# Editing a nanobody against a gammaproteobacterial peptidase

The target is a peptidase from Gammaproteobacteria: MTYCLAACVDDGLVFVSDSRTNAGIDQLGVNSKMHAFTDLPGRFFTLLSAGNLATTQAVVARLRRDIRENAKTSLATLDRIRDAADYVGTINRKIVEKYGIESAEEEFVPSADFVFGGQIGTHPHALFHIYAQGNHISSTSMVPFLQIGEQKYGRPILDRIVQMRSSLETAALCGLVSMDSTMRSNASVGPPIELMMYRASSTAPPIHIVYGEDHPYLRTIRESWAVNIRRAFDELPPISLPEGSVHLVDS

The starting nanobody, numbered sequentially like the target: QVQLVESGGGLVQAGGSLRLSCAASGSSFSIEEMGWYRQAPGKQRELVATIVLSVFTDYADSVKGRFTISRDNAKNTVYLQMNSLKPEDTAVYYCRHTEYLVLGEKGYWGQGTQVTVSS

The predicted pose of the binder on its target:
């Protein structure tokens, strides 16, 4: 199972992904769900993937090959970030269609979807959810984040904390807490956890951090969150009960 | 490190067939793309065919319908079946292995194998 999230705030972009696979015969055999394009002058892109592994790997391979082979249309040549999202979506749709045709005898649709974001030149940075059919939606100022995979356990934290005016660091920390909450509730989501932080219009390279199994910093975040959540809960008003209500047995 | 060894080149008459092999050794833990490139004398190296995950193939227009790329994962070997060969297919053929990483890619090249198609 997968959980990936990204936030689009005024100061830049944050991407967080897990790496656990369900096909893992080897517990150490993980597949990164994050792919960044950071060696293109004046451009930054990052792609998070979910769904059928063969489909997502074929999409990534084609995006990178188009750059390497100097294709007419690629992430190296497009002028606007929305056109880049369209291009990624077109590749995804074509690969899903081709794989679906070659697998017509099987019950599964080999679908994949992505969170794609970046910045081209001096144009605004942006974030898109790209679907199997090739269409996309963008993040908004009201909901400045996107999720793919197992969304429900991490969504409430993002809803409460992340705003367009949040610092990049706040968005990143919130993303890690969102990931931790998802891992607590879904054993199929897990480390390595990858964090990418891109400051808009910056000439500095983006920050990429990989948190391995049982990483001390993630453990500290997890423990602190647990303590503070418990404290907040304990400070709620007691449950209000009508007289004569049924009581739970004392433990 | 990935190491690539091409074989199967040689001299063949126009209309004939030839099968190239590329045996790969080394790492096998990232997205794998295998490809065949060719370079004729005095020309730039050009992409001929690619294969990803043994299922997603792509071909240069000049070889579509005549060449077939395939992969045997058990032998970690990629093949290029070349049919209906033409003199313009004469070139050194190179195998390339590409590993796609979070922050980029690594490419590995073989030494090349000569294919000569006589009229």
């Amino acid at each position: 199972m997968t959980y990936c999230l990204a936030a689009c705030v005024d100061d830049g972009l944050v991407f967080v992904s897990d790496s656990r696979t369900n096909a893992g015969i080897d517990q150490l055999g993980v597949n990164s769900k994050m792919h960044a394009f950071t060696d293109l002058p004046g451009r930054f892109f990052t792609l998070l993937s979910a769904g059928n592994l063969a489909t997502t790997q074929a999409v990534v391979a084609r995006l990178r090959r188009d750059i390497r082979e100097n294709a007419k249309t690629s992430l190296a040549t497009l002028d606007r970030i929305r056109d880049a999202a369209d291009y990624v979506g077109t590749i995804n749709r074509k690969i899903v269609e081709k794989y679906g045709i070659e697998s017509a005898e099987e019950e599964f649709v080999p679908s994949a979807d992505f969170v794609f974001g970046g910045q081209i030149g001096t144009h605004p940075h942006a974030l898109f959810h790209i679907y199997a059919q090739g269409n996309h939606i963008s993040s908004t100022s009201m909901v400045p984040f996107l999720q793919i995979g197992e969304q429900k356990y991490g969504r409430p934290i993002l809803d409460r904390i992340v705003q367009m005016r949040s610092s990049l660091e706040t968005a990143a920390l919130c993303g890690l807490v969102s990931m931790d909450s998802t891992m607590r509730s879904n054993a199929s989501v897990g480390p390595p956890i990858e964090l990418m932080m891109y400051r808009a219009s910056s000439t500095a390279p983006p920050i990429h951090i990989v948190y391995g199994e049982d990483h001390p910093y993630l453990r500290t975040i997890r423990e602190s969150w647990a303590v503070n959540i418990r404290r907040a809960f304990d400070e709620l008003p007691p449950i209000s009960l009508p007289e004569g209500s049924v009581h739970l047995v004392d433990s | 490190q990935v190491q690539l060894v091409e074989s199967g080149g040689g001299l063949v008459q126009a209309g004939g067939s030839l099968r190239l092999s590329c045996a790969a050794s080394g790492s096998s833990f990232s997205i794998e793309e295998m490809g065949w490139y060719r370079q004729a004398p005095g020309k730039q190296r050009e992409l001929v065919a690619t294969i990803v995950l043994s299922v997603f193939t792509d071909y240069a227009d000049s070889v579509k319908g005549r060449f077939t790329i395939s992969r045997d994962n058990a032998k970690n070997t990629v093949y290029l079946q070349m049919n209906s060969l033409k003199p313009e297919d004469t070139a050194v053929y190179y195998c390339r292995h590409t590993e796609y990483l979070v922050l980029g890619e690594k490419g590995y090249w073989g030494q090349g194998t000569q294919v000569t198609v006589s009229s």

All structures and outcomes here are computed, not measured, with each edit's effect inferred from how a model rates the interface.

## 1. T57Y and E105Q

Binder Thr57 makes a backbone hydrogen bond to target Lys98, and Glu105 a salt bridge to target Arg68. What do tyrosine and glutamine do here?

The variant scores far below the starting design and cannot be placed reliably. Losing Glu105's charge may matter, but so may tyrosine's bulk.

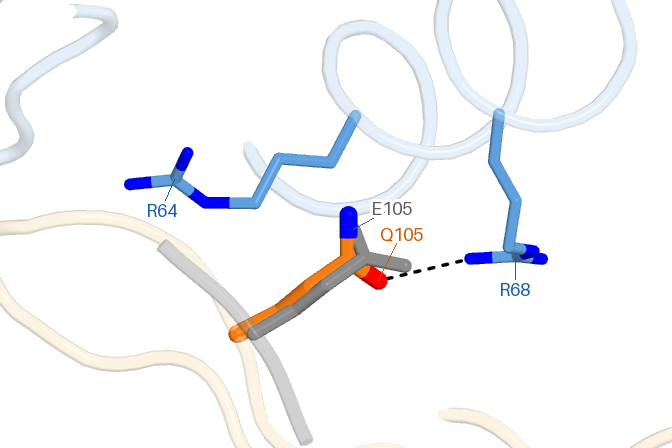
E105Q near target Arg64 and Arg68, with old side chains gray, new ones orange and target residues blue. The close-ups each come from a single predicted structure, whose polar contacts are dashed; a bond that most other predictions lack is treated as absent in the text.

## 2. V52P and D58E

Binder Val52 grazes target Ala58 and Ala61, while Asp58 pairs with target Arg65. How do proline and a longer acid fare?

They are predicted to impair binding greatly. Glu58 reaches target Arg62 as well as Arg65, but binder Phe56 and Thr57 lose contacts, perhaps because proline reshapes CDR2.

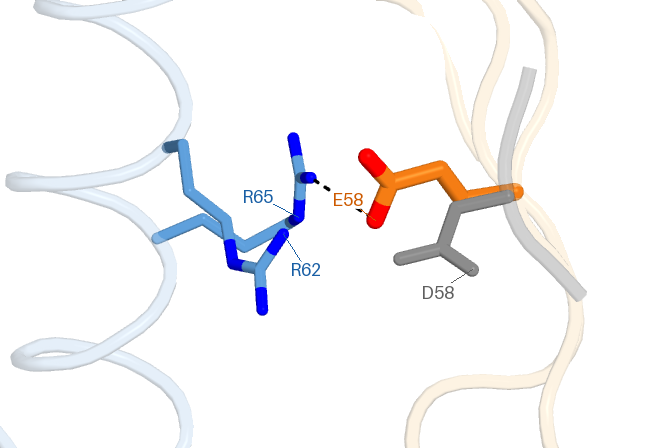
D58E beside target Arg62 and Arg65.

## 3. V102E and L103S

Binder Val102 rests against target Met34 and His208, its backbone bonding to Ala36 and Arg64. Leu103 brushes the surface nearby. What if both become polar?

The pair is predicted to be very harmful, and no dependable pose emerges. Glutamate may be too long and charged for this niche.

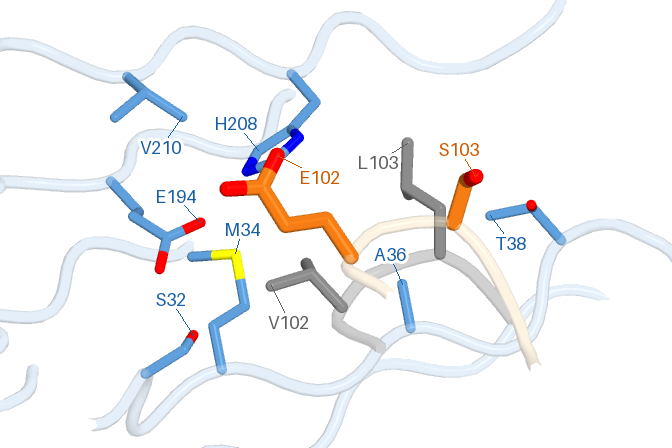
V102E and L103S, overlaid on the earlier pose, near target Met34, Ala36 and His208.

## 4. F56Y and R96E

Binder Phe56 nestles among target Ala54, Ala58, Ile95 and Tyr99. Binder Arg96 lies against the like-charged target Arg68. What follows from adding a hydroxyl and reversing that charge?

This variant scores far lower, its placement uncertain. The hydroxyl may suit the nonpolar patch poorly, or Arg96 may matter despite the apparent repulsion.

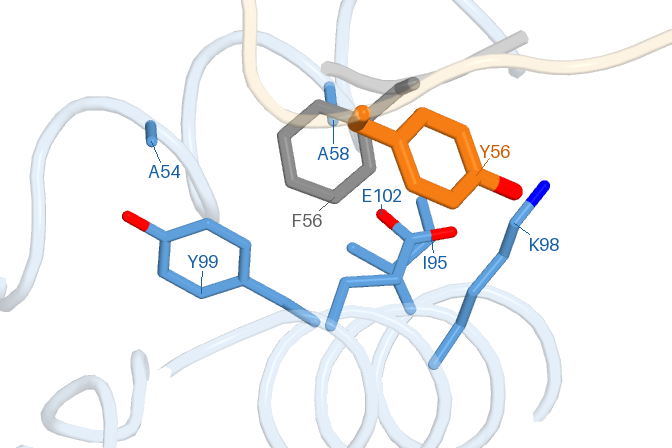
F56Y among target Ala54, Ala58, Ile95 and Tyr99.

## 5. I31L, Y100D and L103F

Binder Ile31 touches target Gln57 and Val60, Tyr100 lies along target Ala61 and Arg64 and hydrogen-bonds to Arg68, and Leu103 makes only glancing contact. How does replacing all three score?

It falls far below the incumbent, still the starting design, with no credible docking. Aspartate may be too short to replace the ring's contacts.

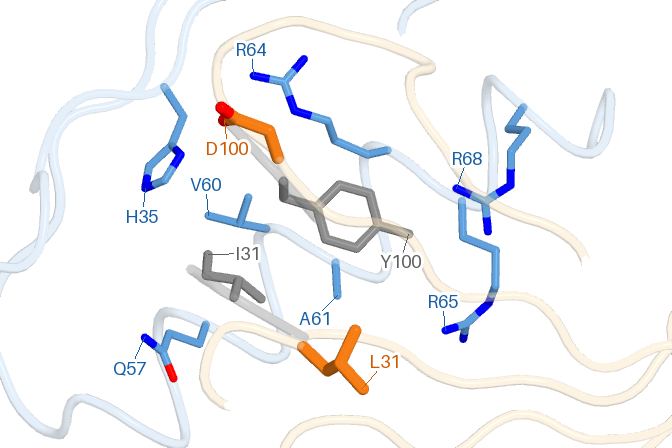
Y100D and I31L, overlaid on the earlier pose, near target Gln57, Val60 and Arg64.

## 6. I31L, L53A and V102T

Binder Ile31 meets target Gln57 and Val60, binder Leu53 meets target Ala54 and Gln57, and Val102 sits by target Met34 and His208. What do these substitutions bring?

They are predicted to improve binding, making this variant the incumbent. Leu31 loses steady contact and Ala53 keeps only target Ala54. Thr102, however, adds hydrogen bonds to target Ser32, Glu194 and the Met34 backbone. Supplying a hydroxyl at valine's size plausibly explains the gain, though that edit is not isolated.

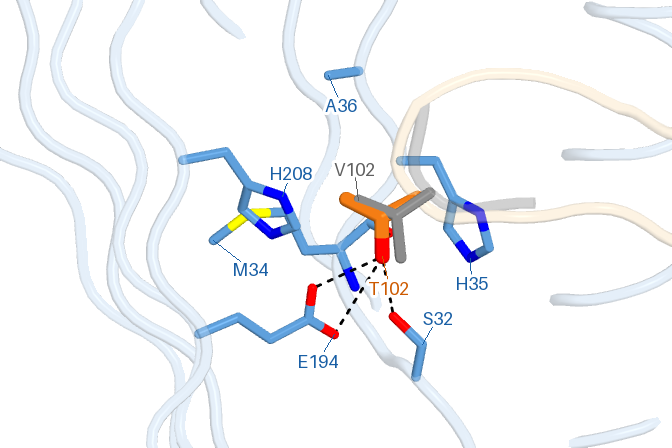
V102T among target Ser32, Met34 and Glu194.

## 7. E32D and V55I

Binder Glu32 skims target Gln57, and Val55 has no lasting partner. What does shortening one and lengthening the other do?

The pair is predicted to be helpful and is carried forward. Asp32 only grazes target Val30, whereas Ile55 reaches target Tyr99 and Glu102, suggesting that the extra carbon adds useful packing.

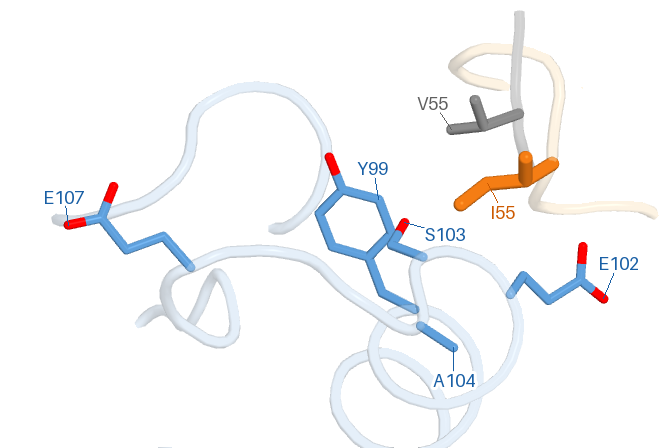
V55I beside target Tyr99 and Glu102.

## 8. S27N and L31Y

Binder Ser27 stays clear of the target, while Leu31 now leans on target Leu53 and Ala54. Do larger side chains matter?

The edits are predicted to be harmless but no help, so the incumbent stays. Tyr31 keeps the same partners and Asn27 finds none.

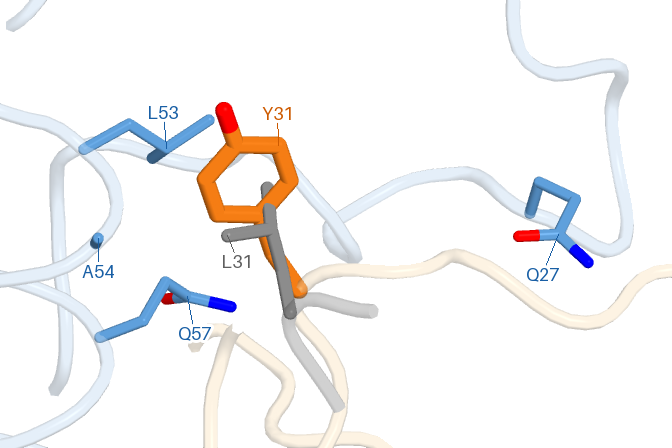
L31Y beside target Leu53 and Ala54.

## 9. S28R, T50S and R96D

Binder Ser28 brushes target Asp26, Thr50 touches target Arg65, and Arg96 still adjoins target Arg68. How does this combination compare?

It scores below the incumbent. Arg28 and Ser50 hydrogen-bond to target Asn31 and Arg65 respectively, but Asp96 disengages and binder Glu33 loses its salt bridge to target Arg68. Arg96 may help organize these charges.

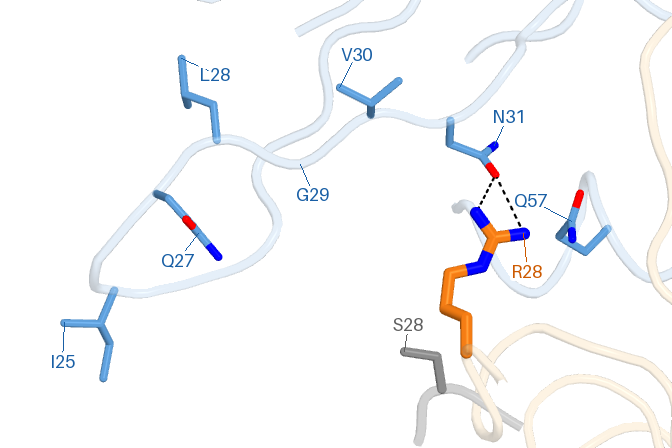
S28R near target Gln27 and Asn31.

## 10. D32N and F56L

Binder Asp32 lightly touches target Val30, and Phe56 fills the patch around target Ile95. What happens without the charge and the ring?

The variant is predicted to destabilize the complex severely. Asn32 remains peripheral, while Leu56 touches target Lys98 and Tyr99 but misses Ala54, Ala58 and Ile95. Leucine probably cannot fill the ring's space.

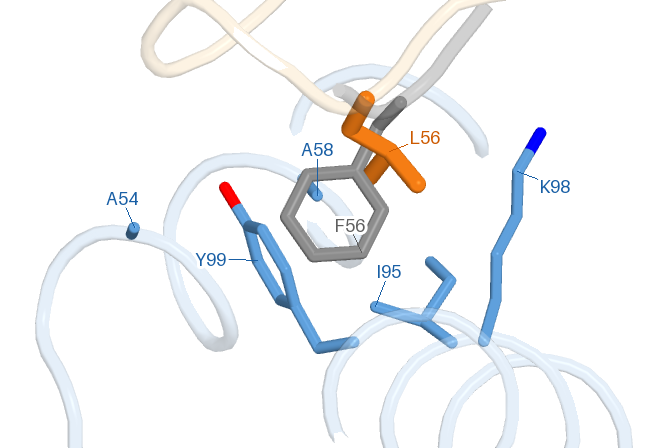
F56L near target Ile95, Lys98 and Tyr99.

## 11. S28P and L31F

Binder Ser28 skirts target Asp26, and Leu31 contacts target Leu53 and Ala54. What about proline and phenylalanine?

The variant scores about level with the incumbent, which is retained. Pro28 is unengaged, and Phe31 adds target Gln57, while binder Ile55 loses target Glu102. Position 31 seems to accept rings without rewarding them.

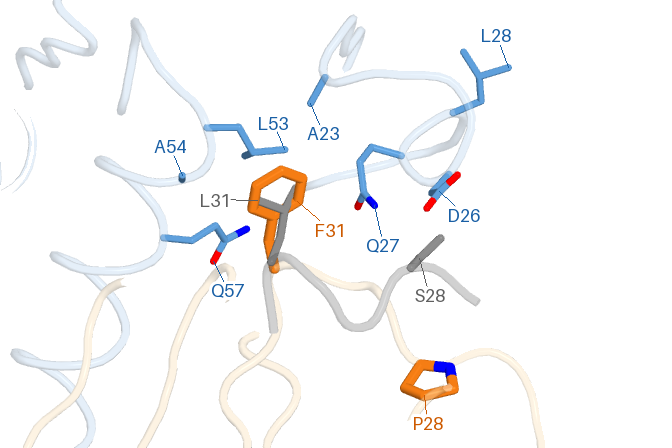
L31F and S28P near target Asp26, Leu53, Ala54 and Gln57.

## 12. Y100W and L103F

Binder Tyr100 lies over target Val60, Ala61 and Arg64 and hydrogen-bonds to Arg68. Leu103 touches target His208. What does more bulk do?

A large impairment of binding is predicted. Phe103 spreads across more of the target, but Trp100 loses target Val60 and Arg68, and binder Thr102 gives up hydrogen bonds to target Ser32, Met34 and Arg64. The larger rings probably displace CDR3.

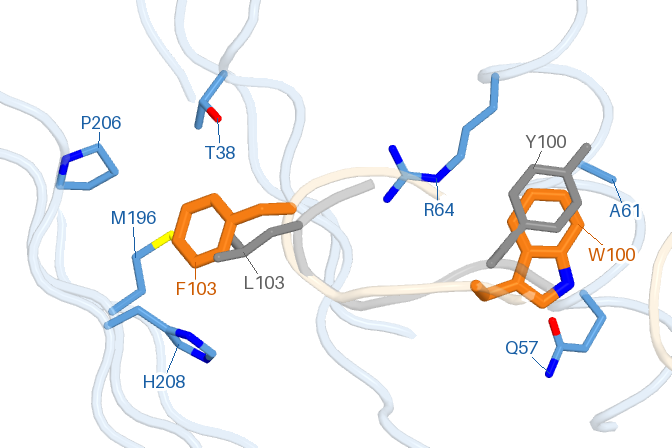
Y100W and L103F near target Arg64, Met196 and His208.

## 13. L31I and G104V

Binder Leu31 touches target Leu53 and Ala54, and Gly104 grazes target Arg64. How do β-branched replacements fare?

They are predicted to be harmful. Ile31 keeps only target Leu53, Val104 gains nothing, and binder Leu101 loses its backbone bond to target Arg64. The loop may need glycine's flexibility.

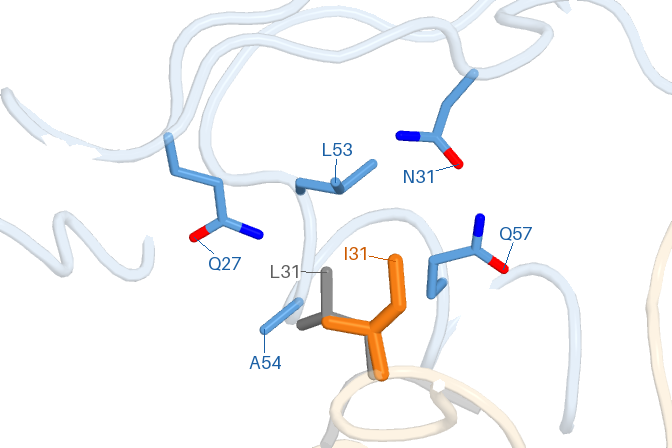
L31I beside target Leu53 and Ala54.

## 14. Y100E and L101Y

Binder Tyr100 lies against target Arg64 and bonds to Arg68, while Leu101 holds target Arg64 through its backbone. What do glutamate and tyrosine offer?

The variant scores above the incumbent and replaces it. Tyr101 preserves the backbone bond. Glu100 forms a salt bridge with target Arg64 and a hydrogen bond to His35 while still touching Val60. It may have the reach that aspartate lacked in variant 5, though neither was tested alone.

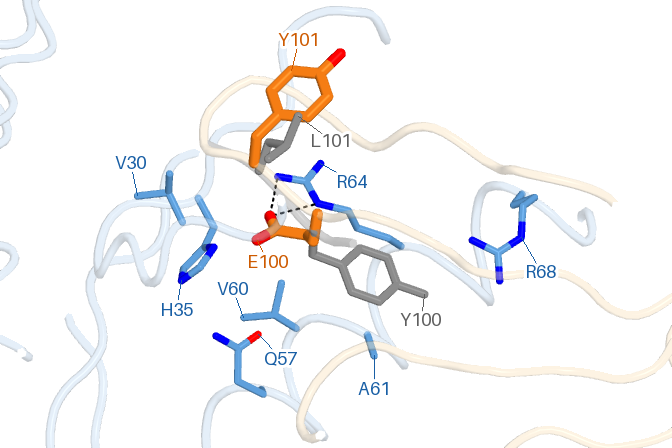
Y100E and L101Y near target His35, Val60 and Arg64.

## 15. D58I and T102I

Binder Asp58 pairs with target Arg65, and Thr102 hydrogen-bonds to target Ser32, Met34 and Glu194. How does isoleucine serve at both?

It is predicted to be very harmful. Ile58 touches target Arg62 and Arg65, and Ile102 touches target Met34 and His208, but the salt bridge and threonine's side-chain bonds vanish. Nonpolar contact apparently cannot replace them.

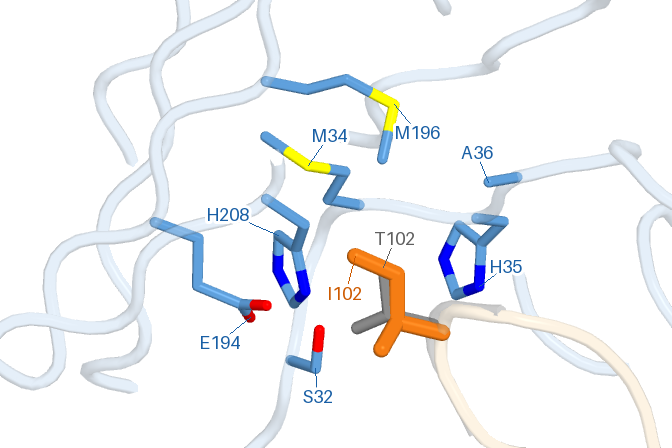
T102I among target Ser32, Met34, Glu194 and His208.

## 16. F56K and E105W

Binder Phe56 covers the patch around target Ile95, while Glu105 touches target Arg64 and pairs with Arg68. What do lysine and tryptophan do?

The variant scores far below the incumbent and has no trustworthy pose. Putting charge on a nonpolar patch and removing a salt bridge could both contribute.

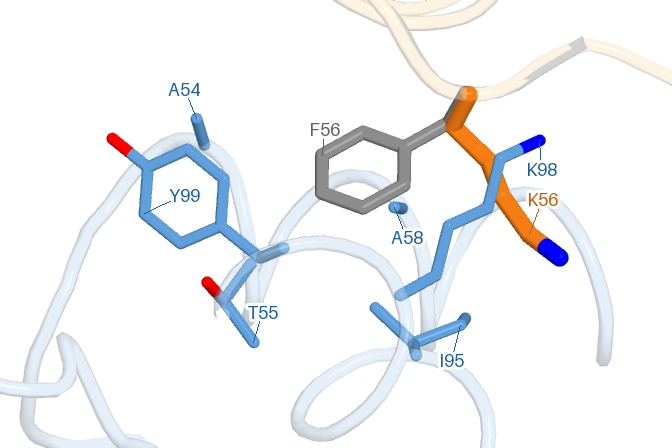
F56K, overlaid on the earlier pose, near target Ala58, Ile95 and Tyr99.

## What the predictions favor

Variant 14 is the best design, with a confidently modelled interface that scores far above the start. It carries I31L, E32D, L53A, V55I, Y100E, L101Y and V102T.

Its sequence: QVQLVESGGGLVQAGGSLRLSCAASGSSFSLDEMGWYRQAPGKQRELVATIVASIFTDYADSVKGRFTISRDNAKNTVYLQMNSLKPEDTAVYYCRHTEEYTLGEKGYWGQGTQVTVSS

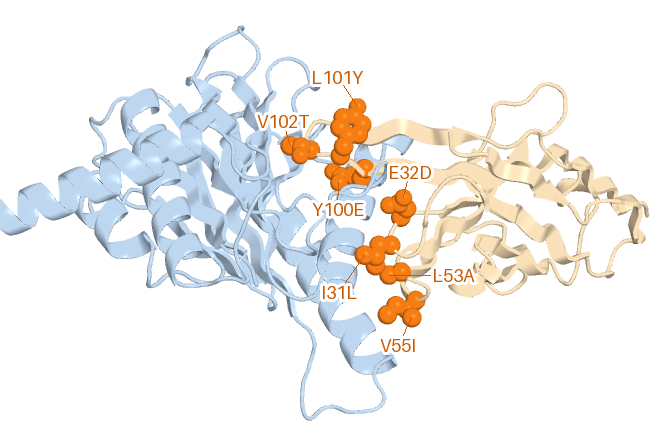
The whole final complex, with the target pale blue, the binder pale orange and changed side chains as orange spheres.

Edits always came in groups, so single-position preferences are inferences. The predictions favor acids at binder positions 33, 58, 100 and 105, facing target Arg64, Arg65 and Arg68. They favor phenylalanine at 56 for the patch around target Ile95, with isoleucine at 55 against target Tyr99. Position 102 suits threonine, small and able to hydrogen-bond to target Ser32 and Glu194 while its backbone pairs with Ala36. Position 31 tolerates leucine or a ring.

The predictions argue against replacing Phe56, putting proline at 52 or an acid at 96, and crowding CDR3 with larger side chains at 100 and 102 through 105.